Researcher: The target is the mRNA interferase from Caulobacter sp. BK020, and the binder is a nanobody, numbered sequentially along its chain.
Target sequence: MVTGGDVARGEVWLANFDPTIGREIQKTRPCVIVSPNELNTTVRTLLVVPMTTKGWVTSFRVPVVFNGKDGLLVPDQMRSIDRRRLRKKLGALAADELETLLGVVRTIFET
Starting nanobody sequence: DVQLVESGGGLVQPGGSLRLSCAASESNLSKKLMAWYRQGPGEQRELVAVIFPSGDTNYADSVKGRFTISRDNAKNMVYLLMSNLRPEDTAVYYCNRAPNGPWGQGTQVTVSS

This is the structural model for those sequences.
């Protein structure tokens, strides 16, 4: 459970994405907060983009190196989560990395 | 100043091969996240291949098995070896220091019989 300060857009947090069905080992993985800070301070849920070390390169995915680890940002799997799923702040994307990610998110919704 | 220069494009018959090159004037590419993108006519720029600082590589499904990204640290170069080219590979190809690096001018690849 996250206590203390609020979360901010661009921050990278470790979050628990496991379903309530306990058939497999629980997974936690990094994610980027992409919801605007106005919402982050007023509602319980957050919009996040997961980061994975495994996965398929697609036109919408963004390769990054975060904390020395290879990764892919997966905006096509953006989801809403309760902030209580956040475990630990890992840092934040650089501002230009965040802008690149948000640009891809916008592109996904363009006609 | 810092600019990525792509070269090696051209007109090629289906089934042919090309090797694209990416050079930087000032930036050290050897430990950077580097990627090739392409943009076809009227299309959005799409990620094609990535090479991580670790040396690991990853590819778009449409090019896997046909394209190979590589890096020569001594020459500060990144390459894209394209084989078994198809008309749908026709595009301007861009090298980039992903995700936030500057874009170069690109190099045109045209696959046509």
């Amino acid at each position: 459970m996250v206590t203390g300060g609020d979360v901010a857009r661009g921050e990278v947090w470790l979050a628990n994405f496991d379903p309530t069905i306990g058939r497999e080992i629980q997974k936690t993985r990094p994610c980027v907060i992409v919801s605007p800070n106005e919402l982050n301070t007023t509602v319980r849920t957050l919009l996040v983009v997961p980061m994975t070390t495994k996965g398929w390169v697609t036109s919408f995915r963004v390769p990054v190196v975060f904390n020395g680890k290879d990764g892919l940002l997966v905006p096509d799997q953006m989801r809403s989560i309760d902030r209580r799923r956040l475990r630990k702040k890992l840092g934040a994307l650089a501002a230009d990395e965040l802008e690149t990610l948000l640009g891809v998110v916008r592109t996904i919704f363009e006609t | 100043d810092v600019q990525l220069v792509e070269s090696g494009g051209g007109l090629v018959q289906p089934g042919g091969s090309l090797r694209l090159s990416c050079a930087a004037s000032e930036s050290n590419l050897s430990k950077k996240l580097m990627a090739w993108y392409r943009q076809g006519p009227g299309e959005q720029r799409e990620l094609v291949a990535v090479i991580f600082p670790s040396g690991d590589t990853n590819y778009a499904d449409s090019v896997k098995g046909r394209f190979t990204i590589s890096r020569d640290n001594a020459k500060n170069m990144v390459y894209l070896l394209m084989s078994n080219l198809r008309p749908e590979d026709t595009a301007v190809y861009y090298c980039n220091r992903a995700p936030n690096g500057p874009w170069g001018q690109g190099t045109q690849v045209t696959v046509s019989s």
Every structure and outcome discussed here is a model's prediction; none is an experimental result. The first step makes three replacements in the nanobody: Leu33Ile in CDR1, with Phe52Trp and Asn58Leu in CDR2. How does it fare?

Modeller: It comes out ahead in the prediction, so all three are carried forward. Ile33 keeps Leu33's packing against the target's Pro63, Val64 and Val65. Trp52 still packs on Pro63 and Asp70, gives up Gly71, and gains a side-chain hydrogen bond to the backbone of Val64. Leu58 loses Asn58's hydrogen bond to the backbone of Gly55 but still packs on Val57. A nonpolar side chain probably suits that valine, though the step cannot say which replacement matters most.

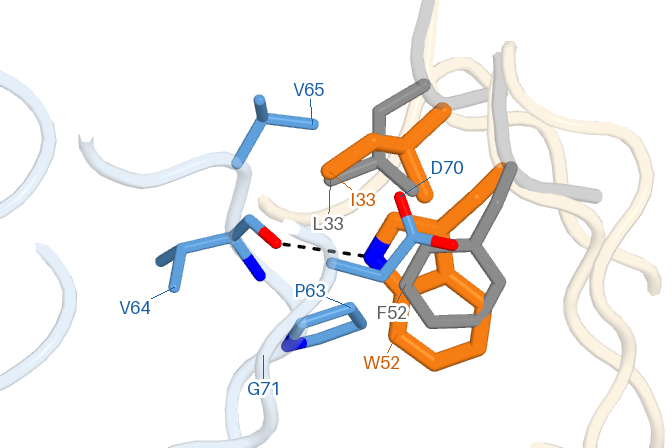
Phe52Trp and Leu33Ile beside target residues Pro63, Val64, Val65, Asp70 and Gly71, with old side chains gray, new ones orange and the target's residues blue. The close-ups each come from a single predicted structure, whose polar contacts are dashed; some don't hold up in repeat predictions, and the text doesn't count them.

Researcher: Next is Pro99Ala, in CDR3. In the running best, Pro99 packs on the target's Val62 and Thr100. What does alanine do?

Modeller: Predicted affinity is about unchanged, so the running best keeps Pro99. Ala99 has only a slight contact with Thr100 left, while the binder's Leu47 gains packing on Pro63. The smaller side chain gives up contact, but that gain elsewhere may offset it.

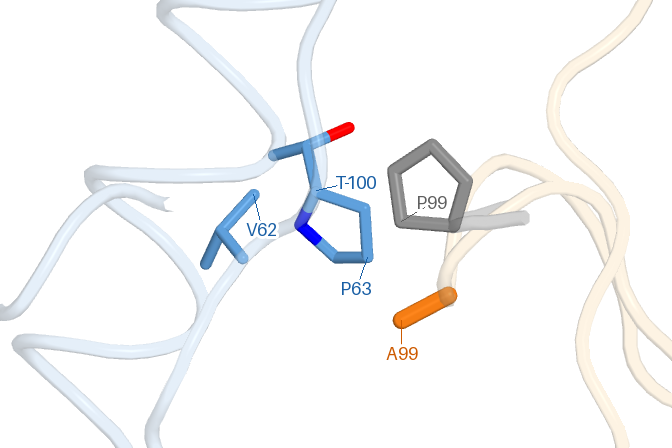
Pro99Ala near target residues Val62, Pro63 and Thr100.

Researcher: Now Ile33Gly/Asn100Gln, one replacement in CDR1 and one in CDR3. Asn100 only grazes the target's Asp96 and Thr100 beforehand.

Modeller: The pair is disfavored by the calculation, and the running best stands. Gly33 has no lasting contact where Ile33 packed on Pro63, Val64 and Val65. Gln100 does find new partners, packing on Thr100, Gly103 and Val104 and hydrogen-bonding to the backbone of Gly103, but the whole pose shifts. Glycine has no side chain to fill the nonpolar site, which likely contributes; the two effects are not separated.

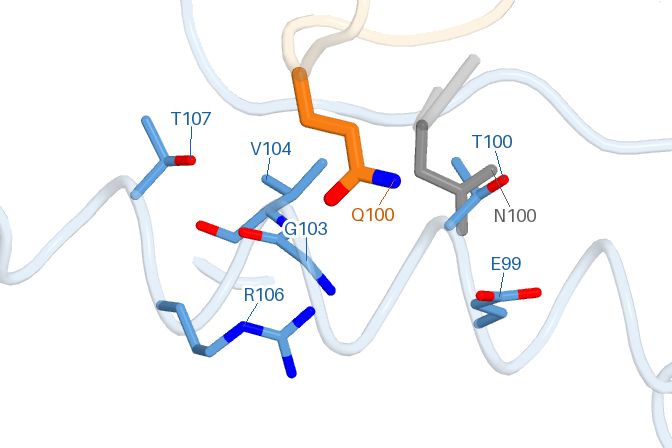
Asn100Gln near target residues Glu99, Thr100, Gly103, Val104, Arg106 and Thr107, with the old binder laid onto the new pose.

Researcher: Consider Ala98Tyr in CDR3. Ala98 packs on the target's Pro63 and nothing else. Does a large aromatic residue fit?

Modeller: It is predicted to be advantageous, and Tyr98 joins the running best. It keeps Pro63 and adds Val62, while neighboring Pro99 lets go of Val62. In CDR2, Asp56 now packs on Asp70, and framework Asp61 on Trp56. The likely reason is size: tyrosine covers more of the nonpolar surface than alanine can.

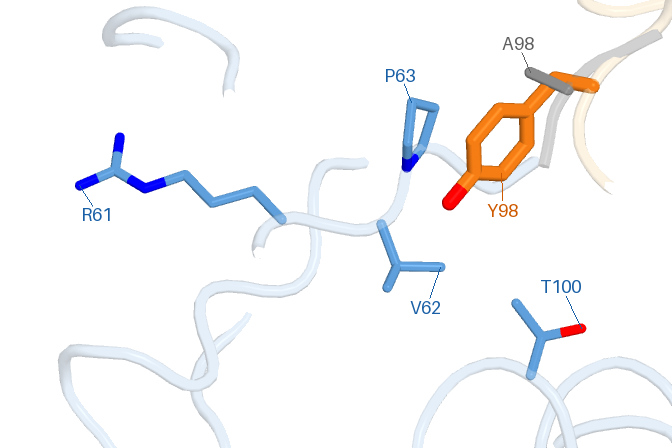
Ala98Tyr near target residues Arg61, Val62, Pro63 and Thr100.

Researcher: Val50Leu is a small change in CDR2. Val50 packs on the target's Val57 and Pro63.

Modeller: It is predicted to be strongly damaging, so Val50 stays. The model no longer settles on a reliable placement of the nanobody, so there are no new contacts to interpret. Leucine is just as nonpolar but larger, which suggests that space is tight here.

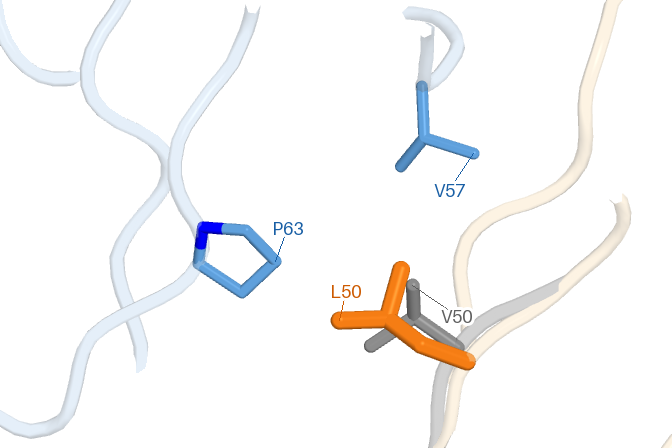
Val50Leu near target residues Val57 and Pro63, with the variant laid onto the earlier design's pose.

Researcher: Ser54Asp/Leu58Ile changes two CDR2 positions. Ser54 hydrogen-bonds to the target's Asp70, and Leu58 packs on Val57.

Modeller: Predicted affinity decreases sharply, and neither replacement is kept. The binding pose becomes unreliable. Asp54 would put a negative charge near the negatively charged Asp70, a plausible source of repulsion. Whether Ile58 also hurts cannot be told from this pair.

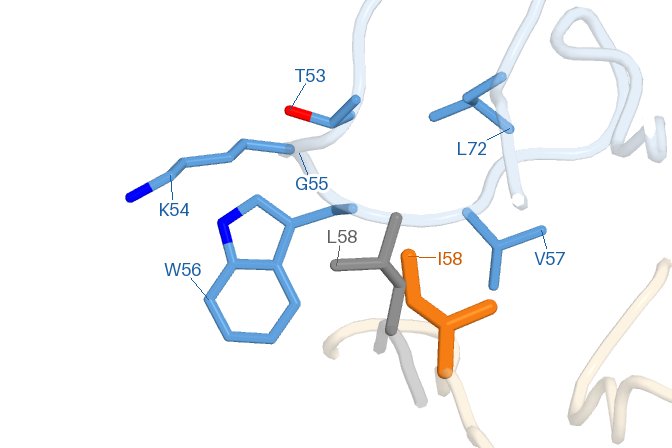
Leu58Ile near target residues Thr53, Lys54, Gly55, Trp56, Val57 and Leu72.

Researcher: What about Trp52Val/Asp56Asn/Tyr98Trp? The first two lie in CDR2 and the third in CDR3. Asp56 sits close to the target's Asp70, like charge facing like.

Modeller: This step falls far behind in the prediction, leaving the running best as it was. No dependable pose emerges. Trp52 had packed on Pro63 and Asp70 and bonded to the backbone of Val64; valine is smaller and its side chain cannot hydrogen-bond, so its loss may weigh heavily. The shares of Asn56 and Trp98 remain unknown.

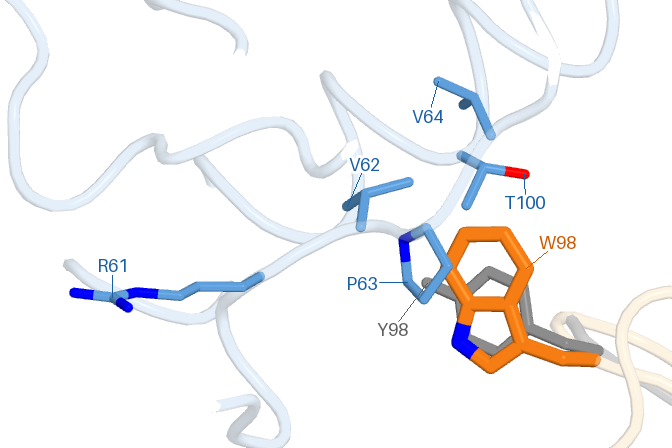
Tyr98Trp near target residues Arg61, Val62, Pro63, Val64 and Thr100, with the variant laid onto the earlier design's pose.

Researcher: Ile33Glu/Tyr98Leu puts a charge in CDR1 and an aliphatic residue in CDR3. Ile33 faces Pro63, Val64 and Val65 on the target; Tyr98 faces Val62 and Pro63.

Modeller: It is predicted to destabilize the complex badly, and both original residues remain. The model cannot place the binder with confidence. A charged glutamate is a poor match for the nonpolar surface that Ile33 covers, which probably matters, though Leu98 may share the blame.

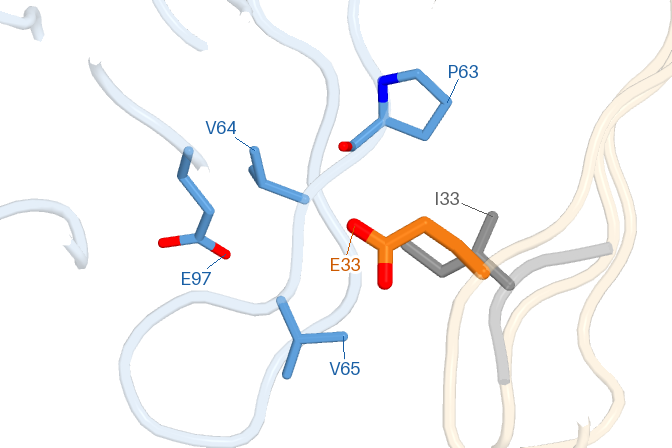
Ile33Glu near target residues Pro63, Val64, Val65 and Glu97.

Researcher: Trp52Leu tests CDR2 position 52 alone. Is a nonpolar side chain enough there?

Modeller: Not by this calculation, which strongly disfavors it; Trp52 is retained. The pose is lost, and with it any firm view of Leu52's contacts. Leucine lacks both tryptophan's aromatic ring and its ability to hydrogen-bond to the backbone of Val64. Since nothing else changes, the predicted loss belongs to this replacement.

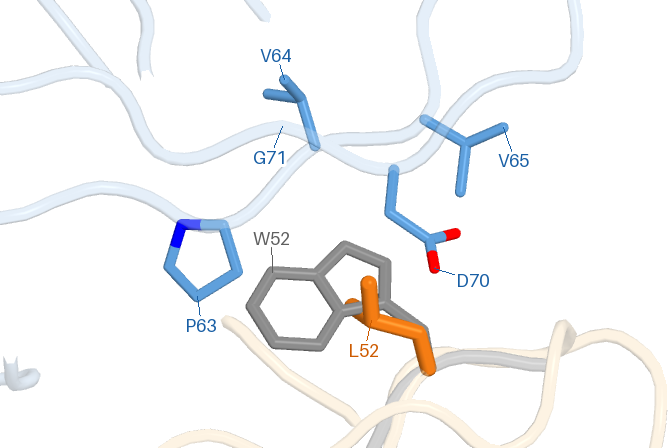
Trp52Leu near target residues Pro63, Val64, Val65, Asp70 and Gly71, with the variant laid onto the earlier design's pose.

Researcher: Ser54Asp/Leu58Arg places two charged residues in CDR2, one facing the target's Asp70 and the other Val57.

Modeller: Predicted affinity drops by a wide margin, so the running best is unchanged. Again there is no trustworthy pose. Asp54 may repel Asp70, and arginine's charge is an unlikely partner for nonpolar Val57. The pair does not show which does more harm.

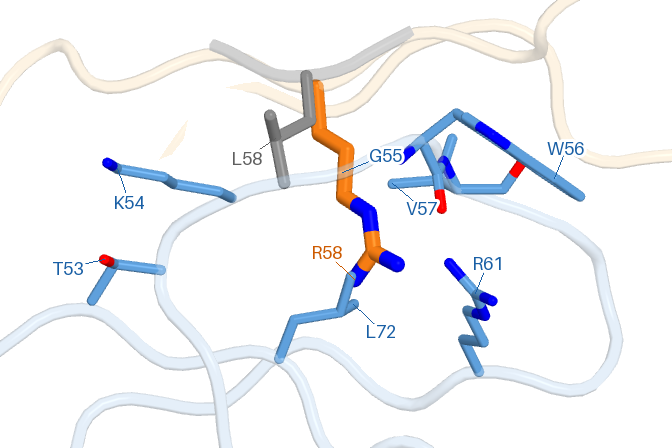
Leu58Arg near target residues Thr53, Lys54, Gly55, Trp56, Val57, Arg61 and Leu72, with the variant laid onto the earlier design's pose.

Researcher: Trp52Ile/Pro53Val stays within CDR2. Pro53 has only a slight contact with the target's Val65.

Modeller: The step is predicted to be severely damaging, and Trp52 and Pro53 both stay. The model finds no reliable arrangement. Like leucine, isoleucine offers neither an aromatic ring nor a hydrogen-bonding side chain, which may explain much of the result. Val53's part is not isolated.

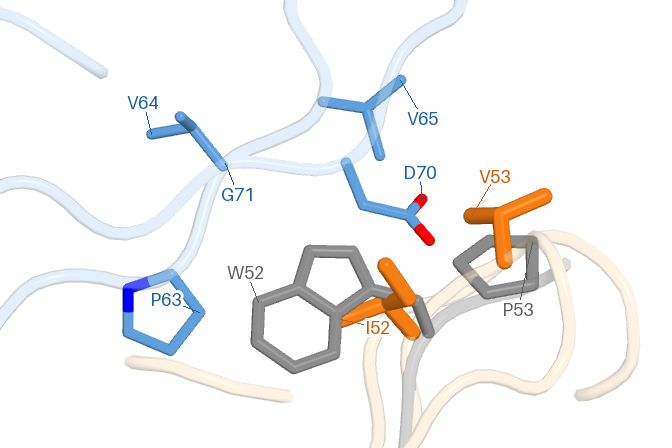
Trp52Ile and Pro53Val near target residues Pro63, Val64, Val65, Asp70 and Gly71, with the variant laid onto the earlier design's pose.

Researcher: Ile33Tyr/Ser54Val/Tyr59Val touches CDR1 once and CDR2 twice. Tyr59 meets the target's Val57 through a hydrogen bond between the two backbones.

Modeller: It comes out far behind in the prediction, so none of the three is adopted. The placement is too uncertain to read contacts from. Val54 cannot make Ser54's side-chain hydrogen bond to Asp70, one likely cost. Tyr33 and Val59 could also contribute.

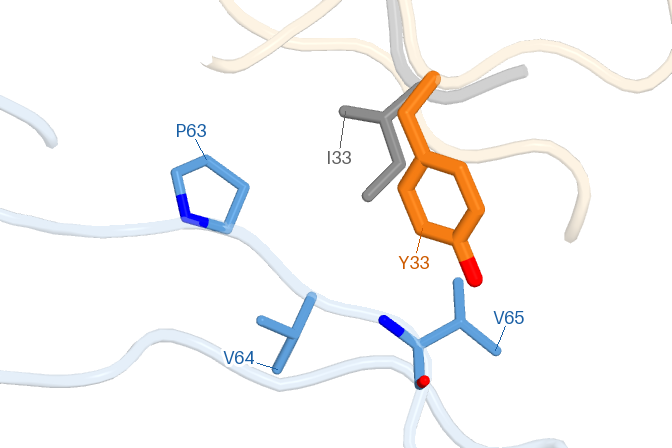
Ile33Tyr near target residues Pro63, Val64 and Val65, with the variant laid onto the earlier design's pose.

Researcher: Ile33Pro/Tyr98Met/Pro99Gly combines one CDR1 replacement with two in CDR3. Pro99 now rests on the target's Thr100.

Modeller: The calculation disfavors it heavily, and the running best holds. Here the contacts are visible. Pro33 still packs on Pro63, Val64 and Val65, but Met98 leaves Val62 and Pro63 for Glu97 and Thr100, and Gly99 only brushes Thr100. Pro53 gains Val65 and Asn100 gains Thr100. Meanwhile Leu47 loses Thr58 and its backbone hydrogen bond to Ser59, and Val50 loses Val57. Those framework and CDR2 losses may outweigh the gains.

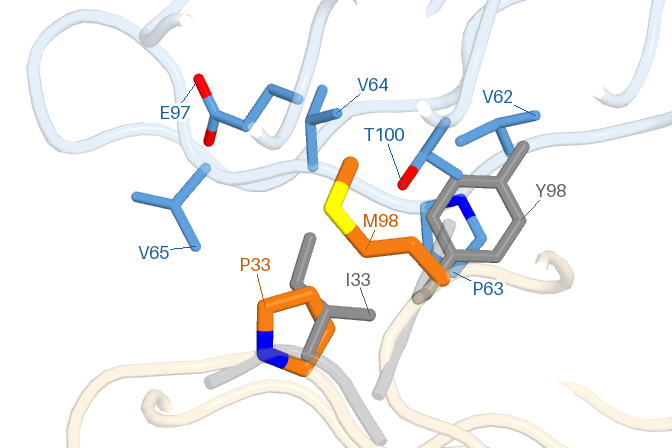
Tyr98Met and Ile33Pro near target residues Val62, Pro63, Val64, Val65, Glu97 and Thr100, with the old binder laid onto the new pose.

Researcher: Asp56Lys/Leu58Tyr/Tyr98Ile swaps a negative charge for a positive one near the target's Asp70, and changes positions 58 and 98 as well.

Modeller: Predicted affinity falls steeply, and all three are dropped. Yet Lys56 packs on Asp70 and hydrogen-bonds to the backbone of Thr53, and Tyr58 packs on Trp56 and Val57 with a hydrogen bond to Val57's backbone. Pro53 gains Val65, and Pro99 trades Thr100 for Asp96 and Glu97. Against that, Ile98 loses Val62, Leu47 loses Thr58 and its bond to Ser59, and Val50 loses Val57. The contacts do not fully explain so large a drop.

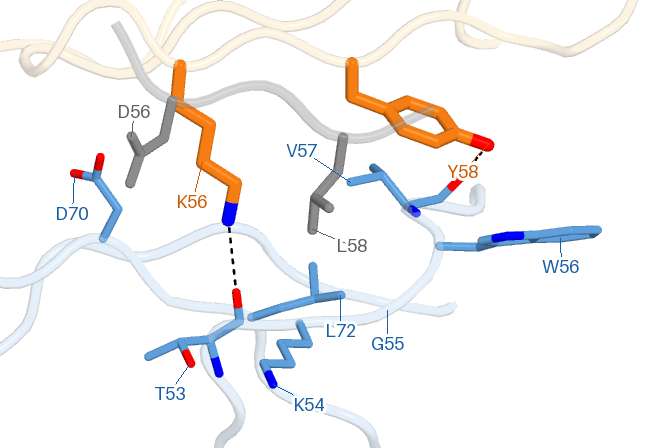
Leu58Tyr and Asp56Lys near target residues Thr53, Lys54, Gly55, Trp56, Val57, Asp70 and Leu72.

Researcher: Leu29Ile/Asp56Asn pairs a CDR1 residue without steady target contact with the CDR2 position facing Asp70.

Modeller: It is favored by the calculation, and both replacements enter the running best. Ile29, like Leu29, makes no steady contact. Asn56 hydrogen-bonds to Asp70 where Asp56 had set like charge against it. Removing that repulsion is the likelier benefit, although Ile29 was not tested separately.

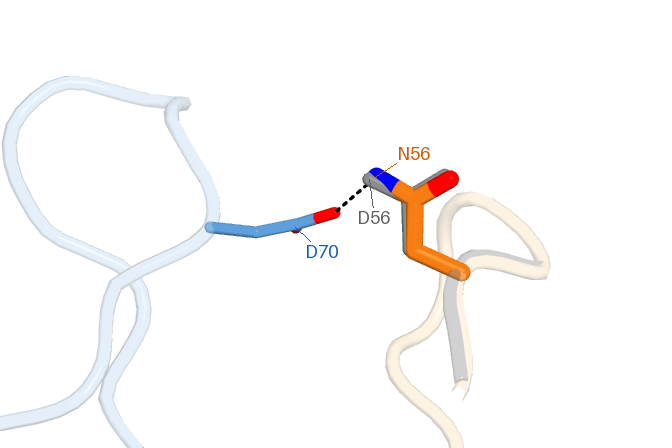
Asp56Asn near target residue Asp70.

Researcher: Ser54Thr/Tyr59Pro/Tyr98His changes two CDR2 positions and one in CDR3. Do the target contacts survive?

Modeller: Largely, yet the step is predicted to be highly damaging and is not kept. Thr54 retains the hydrogen bond to Asp70 and also packs on it, and Pro59 keeps the backbone bond to Val57. His98 packs on Pro63 and hydrogen-bonds to its backbone, but loses Val62. That loss alone seems too small to account for the result, so the cause stays open.

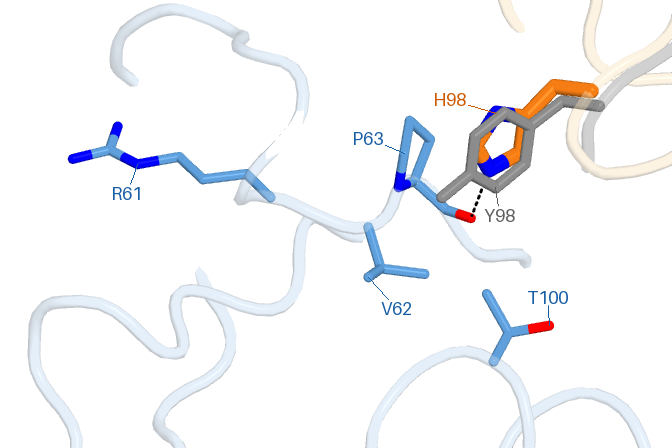
Tyr98His near target residues Arg61, Val62, Pro63 and Thr100.

Researcher: Ile33Val is a single, conservative replacement in CDR1.

Modeller: It comes out behind in the prediction, though not drastically, and Ile33 remains. Val33 only skims Pro63 and Val65, and contact with Val64 goes. Pro53 picks up packing on Val65. Valine's smaller side chain probably fills this nonpolar site less well.

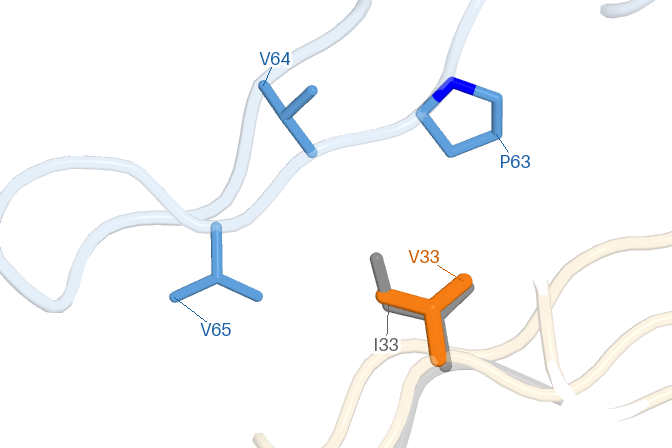
Ile33Val near target residues Pro63, Val64 and Val65.

Researcher: Tyr98Ile/Pro99Val replaces neighbors in CDR3, where Tyr98 packs on the target's Val62 and Pro63 and Pro99 on Thr100.

Modeller: Predicted affinity decreases, so the running best is unchanged. Ile98 keeps Pro63 but loses Val62, and Val99 has only faint contact with Asp96 and Thr100. The smaller, non-aromatic Ile98 plausibly covers less surface, but the two replacements are not separated.

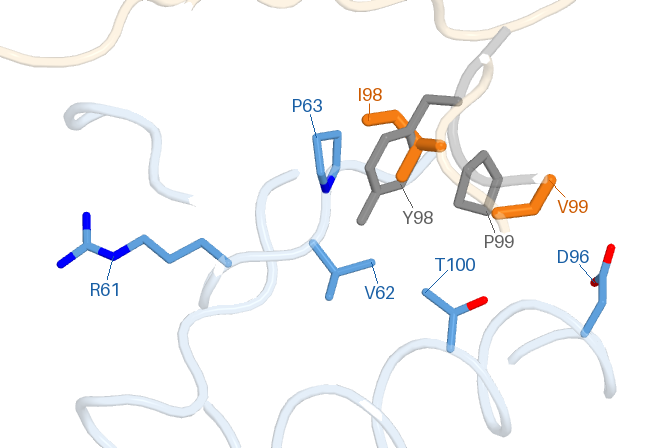
Tyr98Ile and Pro99Val near target residues Arg61, Val62, Pro63, Asp96 and Thr100.

Researcher: Which design is best overall, then?

Modeller: The one formed at the Leu29Ile/Asp56Asn step, which is predicted to bind far better than the start.
Best design sequence: DVQLVESGGGLVQPGGSLRLSCAASESNISKKIMAWYRQGPGEQRELVAVIWPSGNTLYADSVKGRFTISRDNAKNMVYLLMSNLRPEDTAVYYCNRYPNGPWGQGTQVTVSS

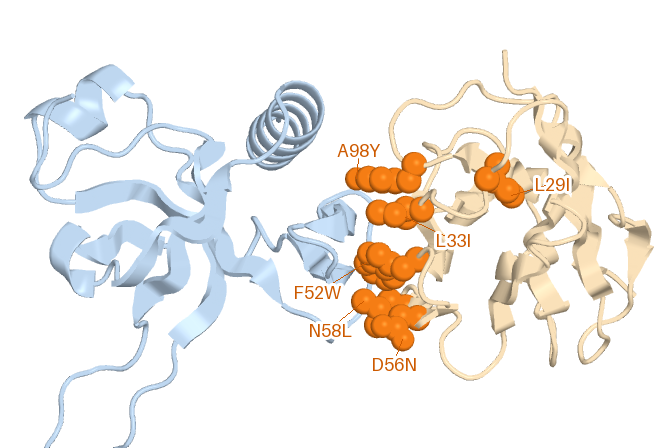
The whole final complex, with the target pale blue, the binder pale orange and the side chains that differ from the start shown as orange spheres.

Researcher: What does this target want from a binder?

Modeller: The predictions favor a nonpolar patch with a few well-placed polar contacts. On the binder, position 33 wants a mid-sized aliphatic residue against Pro63, Val64 and Val65: isoleucine serves well, while valine alone is weaker. Position 50 wants valine, since leucine alone is badly disfavored. Position 52 wants tryptophan, for its packing and its bond to Val64's backbone; leucine alone fails there.

Tyrosine at 98 clearly beats alanine by covering Val62 and Pro63. Its other substitutes all fared worse, but always in company. Leucine at 58 suits Val57, again judged only from combinations. Position 99 is more forgiving, as alanine is tolerated.

Near Asp70, the predictions favor neutral, hydrogen-bonding side chains: serine at 54 and, probably, asparagine at 56. Avoid adding negative charge there, or placing charge against the valines and proline. Preserve the backbone contacts of Leu47 with Ser59 and Tyr59 with Val57 too. Finally, new contacts are no guarantee: some variants gain several and are still predicted to bind much worse.